How can an antibody grip a surface that mixes exposed charges with prolines and patches of nonpolar side chains? Covering a charge costs it water, so the binder must offer a polar partner while still packing closely around it. The target here is a DUF4440 domain-containing protein from an unclassified Phenylobacterium. All structures and binding effects come from computer modelling, and none is measured.

Target: MRMIAELALAAALTSAAPSSDTGASAASRLAAAYAEGLKSASLDTLNSAFAPDGSFFSRDENGRLRRQSFSAALPTWVDGPDPTVRFDVQRIENPTDQLASVTGRLRMATRCYQDQLLLMRLASGWRIVAKTTEQIPCTEALPPRD

Starting antibody Fv: VH: QVQLQESGPGLVKPSETLSLTCTVSGGSVNTIFADWGWIRQPPGKGLEWIGSIQADGTTYYNPSLKSRVTISVDTSKNQFSLKMNSMTAADTAVYYCARLNLNGRPPPDGSDIDDKDYWGQGTLVTVSS VL: QSALTQPPSVSGAPGQRVAISCTGSSANIGNLHAVHWYQQLPRTAPKLLIYGKNRRLSGVPDRFSGSQSGTSASLVITGLQPEDEADYFCQSFDYSELYLVFGTGTKVTVL

Co-folded model of the target and the binder:
């Protein structure tokens, strides 16, 4: 009885071979791919990070909900490189092995955004499945000096 | 519909400071998406961007002019302003205020490329002794 | 200081096609991404025609079209009309240095 349990535990430990892609490490990697895809105008990089049938949400000028699928929006973001692109991660949450989120601020030239990214571990790997975003003044988006 | 109107002196002596104000009506200078700019055009010549300001006070300047240019915004008066030091005869030009089109691609918040472009009628500034 | 390069003038007879080029001026200047095009009639402020490479502002006739490839852009006027006689300026934004640059300007003459 005890020897079977010890062998099962040892097999579980060896069969739980390390995944390099925990929710927290995936969140960091996908946030970097988001920024790099915008910076280099790489649709392939963006598609590697975003689930194509996922969506992002924002408020329009009248406060109404605006929604777009990533498959429709991402191609419009890659007209040309932007070396000013920077995404400053404020917080990562990883409540389960299958779910993560990123809160961060995006700078693109003279415009800045507060983003929230929801991540899921899908059969295709970790992906951004949802984003909420709001344009903010760039003076609020600058990272602290410390 | 947004309208812009320049105001200020038409004549400035050499070495003095030019001071111009642009009054915005039919809209707000406090629009977060807007870039409020100053552009000049010497008689018979092309357009030269001087600089721009956003409602939060963030400024961008033409590198060749930035040492003598200050642009400011006054949200309570719905105005933005240009000061340019050390004026010379080469600075004689028509000065325009404008809301400028700076975006090169749709932003990642679902809004479109900014198509808002409003210009004042321009004011001639002559630098003469 | 830096300007986008345009031909000083182009001309055409009514009904003809003219094209105006706009080229980034040197290897030391950032990227030319989306080019905007302005028309300036005599003694008036510039007026936006084309924004974001190839999008016409509302009310601009479809005989005006823009295109962009690499560090160059082009404004094409087909079916040239007498009222198209004006100065035309391209404009871009250098994302690496965050400054706005105009082209040198092209006078269009209708013969």
């Amino acid at each position: 009885m005890r020897m079977i349990a010890e062998l099962a535990l040892a097999a579980a430990l060896t069969s739980a071979a390390p995944s390099s892609d925990t929710g927290a490490s995936a969140a960091s990697r996908l946030a970097a791919a988001y920024a790099e895809g915008l910076k280099s105008a790489s649709l392939d990089t963006l598609n590697s990070a975003f689930a194509p049938d996922g969506s992002f949400f924002s408020r329009d000028e009248n406060g109404r909900l605006r929604r777009q699928s990533f498959s429709a929006a991402l191609p419009t973001w890659v007209d040309g490189p932007d070396p000013t692109v920077r995404f400053d991660v404020q917080r990562i949450e990883n409540p389960t092995d299958q779910l993560a989120s990123v809160t961060g601020r995006l700078r693109m030239a003279t415009r800045c955004y507060q983003d929230q990214l929801l991540l899921m571990r899908l059969a295709s790997g970790w992906r951004i499945v949802a984003k909420t975003t709001e344009q903010i003044p760039c003076t609020e988006a600058l990272p602290p000096r410390d | 519909q947004v309208q812009l109107q320049e105001s200020g002196p038409g004549l400035v002596k050499p070495s003095e400071t030019l001071s111009l104000t642009c009054t915005v009506s039919g809209g707000s200078v406090n629009t977060i998406f807007a870039d409020w700019g100053w552009i000049r055009q010497p008689p018979g010549k092309g357009l030269e961007w001087i600089g721009s300001i956003q409602a939060d006070g963030t400024t961008y300047y033409n590198p060749s002019l930035k040492s003598r240019v200050t642009i400011s915004v006054d949200t309570s008066k719905n105005q933005f302003s240009l000061k340019m030091n050390s004026m010379t005869a080469a600075d004689t030009a028509v000065y325009y205020c404008a809301r400028l089109n700076l975006n090169g691609r749709p932003p990642p918040d679902g809004s479109d490329i900014d198509d808002k472009d409003y210009w004042g009628q321009g004011t001639l500034v002559t630098v003469s002794s | 200081q830096s300007a986008l390069t345009q031909p000083p003038s182009v001309s055409g007879a009514p009904g003809q096609r003219v094209a105006i080029s706009c080229t980034g001026s040197s290897a030391n200047i950032g990227n030319l991404h989306a080019v905007h095009w302005y028309q300036q009639l005599p003694r008036t402020a510039p007026k936006l025609l084309i924004y974001g490479k190839n999008r016409r502002l509302s009310g601009v006739p479809d005989r005006f079209s823009g295109s962009q490839s690499g560090t160059s852009a082009s404004l094409v006027i087909t079916g040239l009309q007498p009222e198209d006689e004006a100065d035309y300026f391209c404009q871009s934004f250098d994302y690496s240095e965050l400054y706005l640059v105009f082209g040198t300007g092209t006078k269009v003459t209708v013969l």

Numbering is sequential along each chain. Binder residues are marked heavy-chain or light-chain, and the rest belong to the target. Each mutant is built from the running best, initially the starting design, and compared with it.

What happens with heavy-chain I32V and F33L plus light-chain L98T? In CDR-H1, the isoleucine packs against Q135, I136 and P137, while the phenylalanine touches Q135 and hydrogen-bonds to R111 through its backbone. The CDR-L3 leucine rests on T84 and A109.

Prediction: Binding is far weaker, with no reliable pose. Each replacement is smaller, so lost packing is plausible, but no single mutation can be blamed.

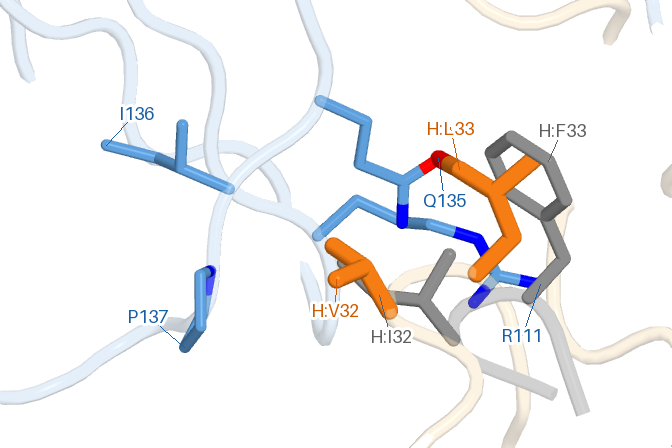
Heavy-chain I32V and F33L near R111, Q135, I136 and P137, with old side chains gray, new ones orange and target residues blue. Each close-up shows one of several predicted models, with close polar atoms joined by dashes; the text follows the consensus of the predictions, so the two can differ.

How about heavy-chain Y60N with light-chain L98I? The CDR-H2 tyrosine lies against T110, and the leucine against T84 and A109.

Prediction: The pair greatly destabilizes the complex, leaving its arrangement uncertain. Losing the ring or moving the leucine's branch point may spoil the fit around A109 and T110.

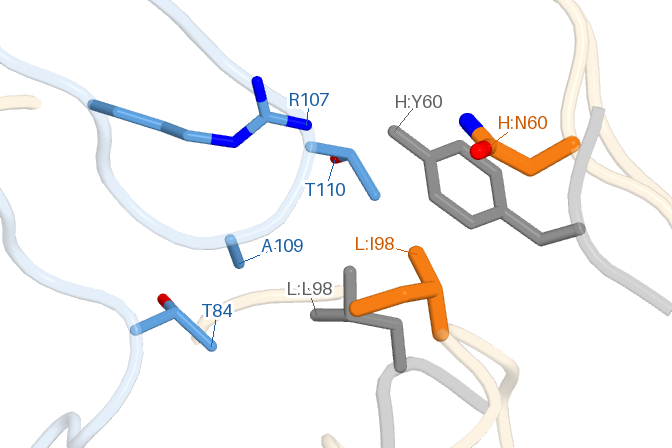
Light-chain L98I and heavy-chain Y60N near T84, R107, A109 and T110.

What follows from heavy-chain S111Q and light-chain K53N? The CDR-H3 serine only grazes R66, while the CDR-L2 lysine forms a salt bridge with D79.

Prediction: Binding weakens, and the model settles on no dependable pose. Asparagine cannot keep the salt bridge, though the longer glutamine may also contribute.

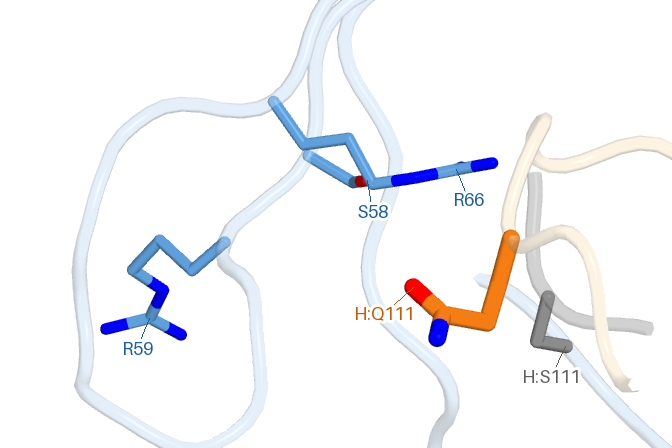
Heavy-chain S111Q near S58, R59 and R66.

What if heavy-chain S111V comes with light-chain Y95L? The serine brushes R66, and the CDR-L3 tyrosine packs against D82 and A109.

Prediction: The complex is less stable and its geometry unclear. Leucine lacks tyrosine's flat face and hydroxyl. The serine might also matter for its small size, but neither replacement of it comes alone.

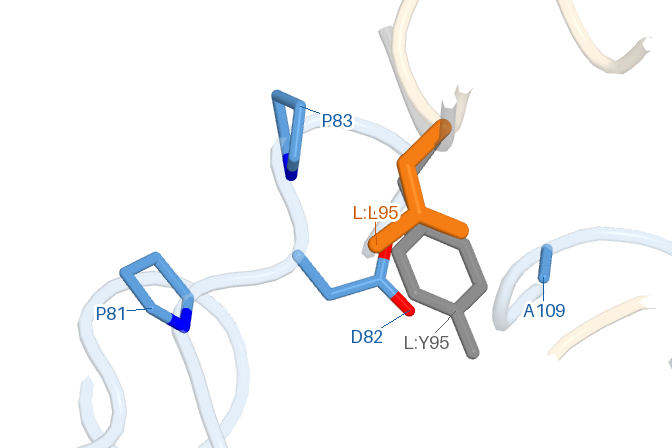
Light-chain Y95L near P81, D82, P83 and A109.

How do heavy-chain A34Y, Q54K and L100M fare together? The CDR-H2 glutamine hydrogen-bonds to the T110 backbone. Neither the CDR-H1 alanine nor the CDR-H3 leucine has a lasting target contact.

Prediction: Binding is stronger, and this mutant becomes the running best. The tyrosine just reaches E61, the lysine packs on T110, and the methionine makes no stable contact. Heavy-chain F33 also meets E61, and heavy-chain N101 hydrogen-bonds to R111. Broader coverage may explain the gain, which belongs to the set as a whole.

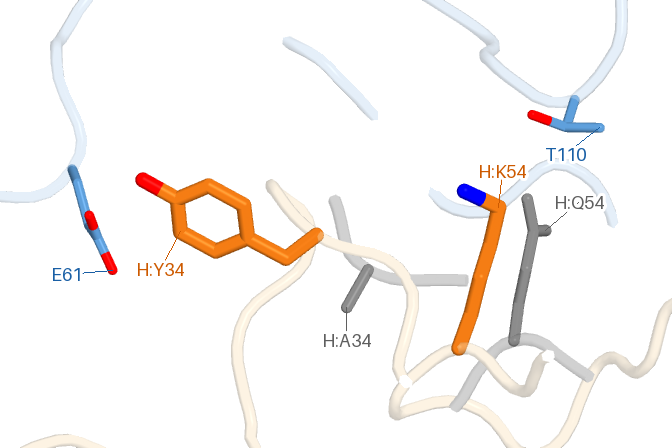
Heavy-chain Q54K and A34Y near E61 and T110.

What do two phenylalanines, heavy-chain N101F and light-chain G52F, bring? The CDR-H3 asparagine hydrogen-bonds to R111, and the CDR-L2 glycine skims D79.

Prediction: They stabilize the complex, and both carry forward. Heavy-chain F101 packs on R111, while light-chain F52 finds no steady partner. Heavy-chain D35 gains a salt bridge to R111, although heavy-chain K54 brings a like charge close and heavy-chain F33 leaves E61. A ring and a carboxylate both suit arginine, which may account for the pair's benefit.

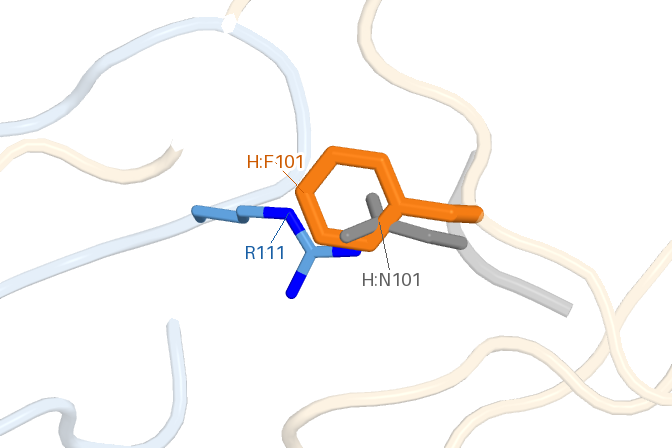
Heavy-chain N101F beside R111.

What comes of heavy-chain D35S and F101Q with light-chain H33Q? The aspartate pairs with R111, the phenylalanine packs against it, and the CDR-L1 histidine lies on G80.

Prediction: Weaker binding results. The serine has no persistent contact, heavy-chain Q101 hydrogen-bonds to R111, and light-chain Q33 grazes D79. Heavy-chain F33 also loses its backbone bond to R111. A neutral hydrogen bond may be poor compensation for the charge pairing and packing.

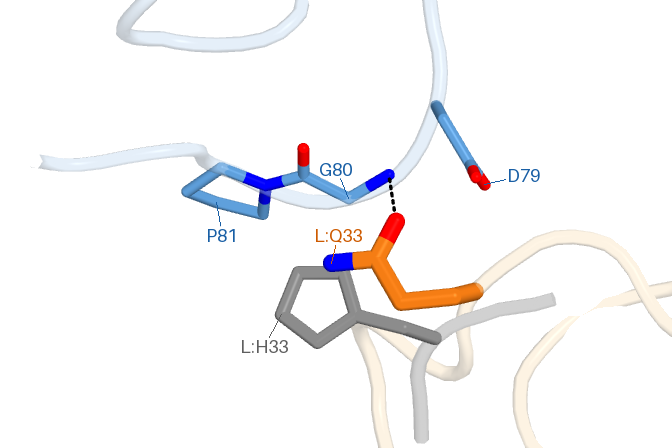
Light-chain H33Q near D79, G80 and P81.

Where do heavy-chain K54T and L102H lead? Both the lysine and the CDR-H3 leucine pack on T110, with the lysine's charge near R111.

Prediction: The complex is strongly destabilized. The threonine hardly reaches T110, and the histidine instead packs on and hydrogen-bonds to R111. Heavy-chain F101 leaves R111, and light-chain K53 loses its salt bridge to D79. These losses and the thinner packing on T110 seem to outweigh relief from charge repulsion.

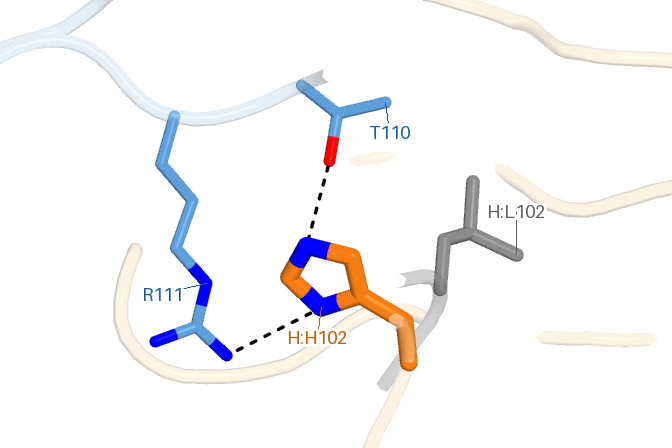
Heavy-chain L102H near T110 and R111.

What does light-chain R55N do alone? This CDR-L2 arginine has no sustained contact with the target.

Prediction: It weakens binding. The asparagine makes no steady contact either. Heavy-chain N103 loses a hydrogen bond to T110, while heavy-chain F33 and Y34 gain contacts with E61. The effect is presumably indirect, and the contacts do not clearly explain it.

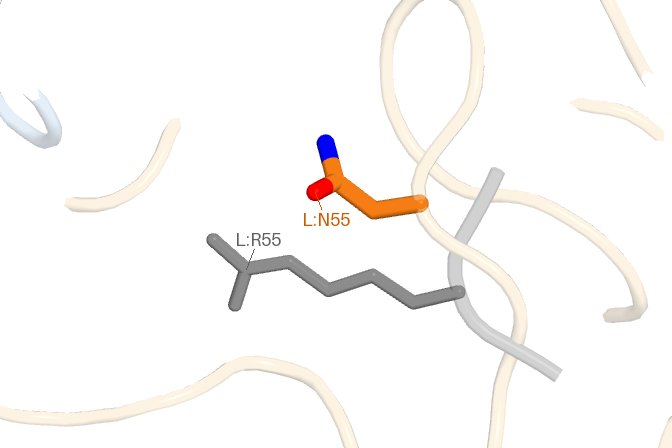
Light-chain R55N, with no target residue close enough to draw.

What about heavy-chain D35A and P108K with light-chain S96D? The aspartate pairs with R111, the CDR-H3 proline nestles against W77, M108 and Y113, and the CDR-L3 serine brushes P83.

Prediction: Stability falls sharply, and no trustworthy pose emerges. The mutations remove a salt bridge and put a charge where proline met largely nonpolar side chains. Either could be costly, as could the added aspartate.

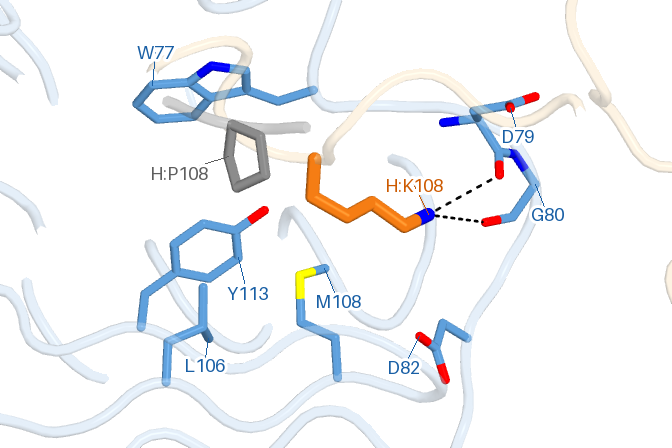
Heavy-chain P108K among W77, D79, G80, D82, L106, M108 and Y113.

How does heavy-chain R105K compare? This CDR-H3 arginine hydrogen-bonds to the backbones of L38, W77 and G80 and packs on M108.

Prediction: Binding is weaker despite the conserved charge. Lysine packs on D79 and M108 but keeps only the G80 hydrogen bond. Its compact amino group probably cannot span the backbone sites that arginine's broad guanidinium reaches.

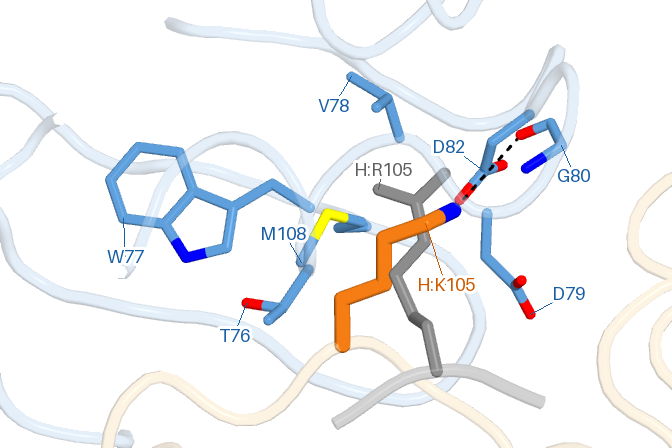
Heavy-chain R105K near T76, W77, V78, D79, G80, D82 and M108, with the old binder laid onto the new pose.

What is the effect of heavy-chain D56S? The CDR-H2 aspartate packs against P137.

Prediction: The mutation stabilizes the complex and joins the running best. Serine only skims P137, and the pose shifts. Heavy-chain F33 and Y34 engage E61, while heavy-chain R105 gives up its hydrogen bonds to the target backbone. Removing a charge from beside a nonpolar ring may help. The E61 contacts are an incomplete explanation, since they also appear in mutants with weaker predicted binding.

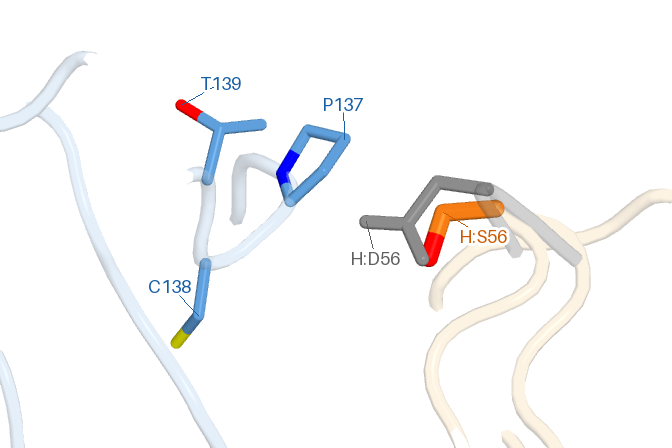
Heavy-chain D56S near P137, C138 and T139.

What happens with heavy-chain I32W and P106H plus light-chain Y95N? The isoleucine packs on Q135, I136 and P137, and the CDR-H3 proline on T76. The tyrosine hydrogen-bonds to D79 and lies against D79, D82 and A109.

Prediction: Binding is much weaker, and the pose cannot be placed with confidence. Tryptophan may crowd its site, histidine may reshape the loop, and asparagine offers less surface than tyrosine. Their effects cannot be separated.

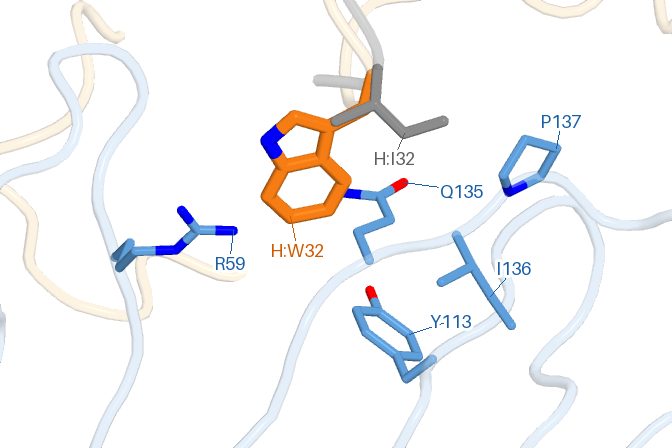
Heavy-chain I32W near R59, Y113, Q135, I136 and P137, laid onto the earlier design's pose.

How does heavy-chain F33H fare? The phenylalanine now packs on D60 and E61, and its backbone hydrogen-bonds to R111.

Prediction: It destabilizes the complex. Histidine keeps the backbone bond and adds a hydrogen bond to Q135, but no longer packs on D60 or E61. Heavy-chain Y34 also loses its packing on E61. The larger, nonpolar ring appears to fit this spot better.

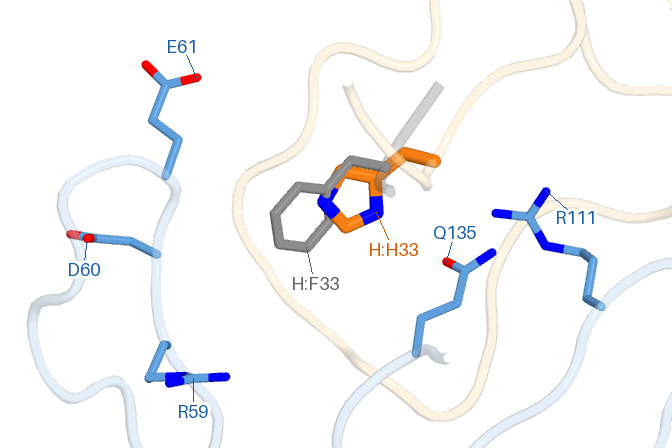
Heavy-chain F33H near R59, D60, E61, R111 and Q135.

The overall best carries heavy-chain A34Y, Q54K, D56S, L100M and N101F with light-chain G52F. Its predicted binding is far stronger than the starting design's, and its interface is modelled with confidence.

Final design: VH: QVQLQESGPGLVKPSETLSLTCTVSGGSVNTIFYDWGWIRQPPGKGLEWIGSIKASGTTYYNPSLKSRVTISVDTSKNQFSLKMNSMTAADTAVYYCARMFLNGRPPPDGSDIDDKDYWGQGTLVTVSS VL: QSALTQPPSVSGAPGQRVAISCTGSSANIGNLHAVHWYQQLPRTAPKLLIYFKNRRLSGVPDRFSGSQSGTSASLVITGLQPEDEADYFCQSFDYSELYLVFGTGTKVTVL

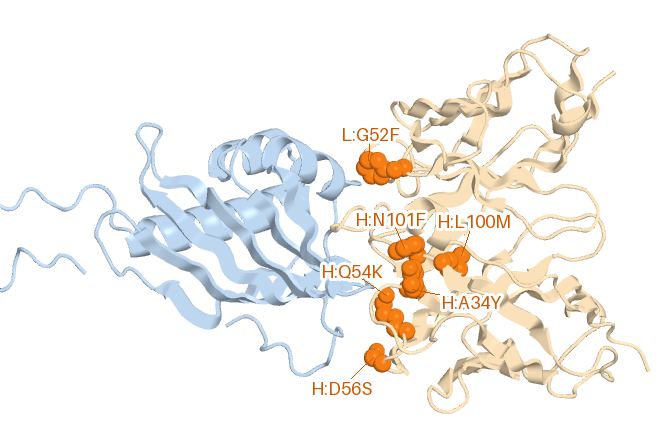
The final complex, with the target pale blue, the binder pale orange and side chains that differ from the start as orange spheres.

So what does this target want? The predictions favor close cover of A109, T110 and R111. Heavy-chain K54, Y60 and L102 and light-chain F93 pack around T110, heavy-chain N103 supplies hydrogen bonds, and heavy-chain D35 balances the charge of R111. Aromatic rings suit the acidic flanks, with heavy-chain F33 and Y34 at E61 and light-chain F52 and Y95 at D79. Compact nonpolar side chains complete the fit: heavy-chain I32 on Q135 to P137, heavy-chain P106 on T76, heavy-chain P108 on Y113 and light-chain L98 on A109. Much of this rests on modelled contacts and combined mutations.

The single mutations give firmer guidance. At heavy-chain positions, they favor serine over aspartate at 56, phenylalanine over histidine at 33 and, in the earlier pose, arginine over lysine at 105. They also favor keeping light-chain R55, despite its distance from the target. Overall, the predictions argue against shrinking the packing side chains, stripping R111 of its acidic partner, or trading a well-fitted nonpolar contact for an extra hydrogen bond.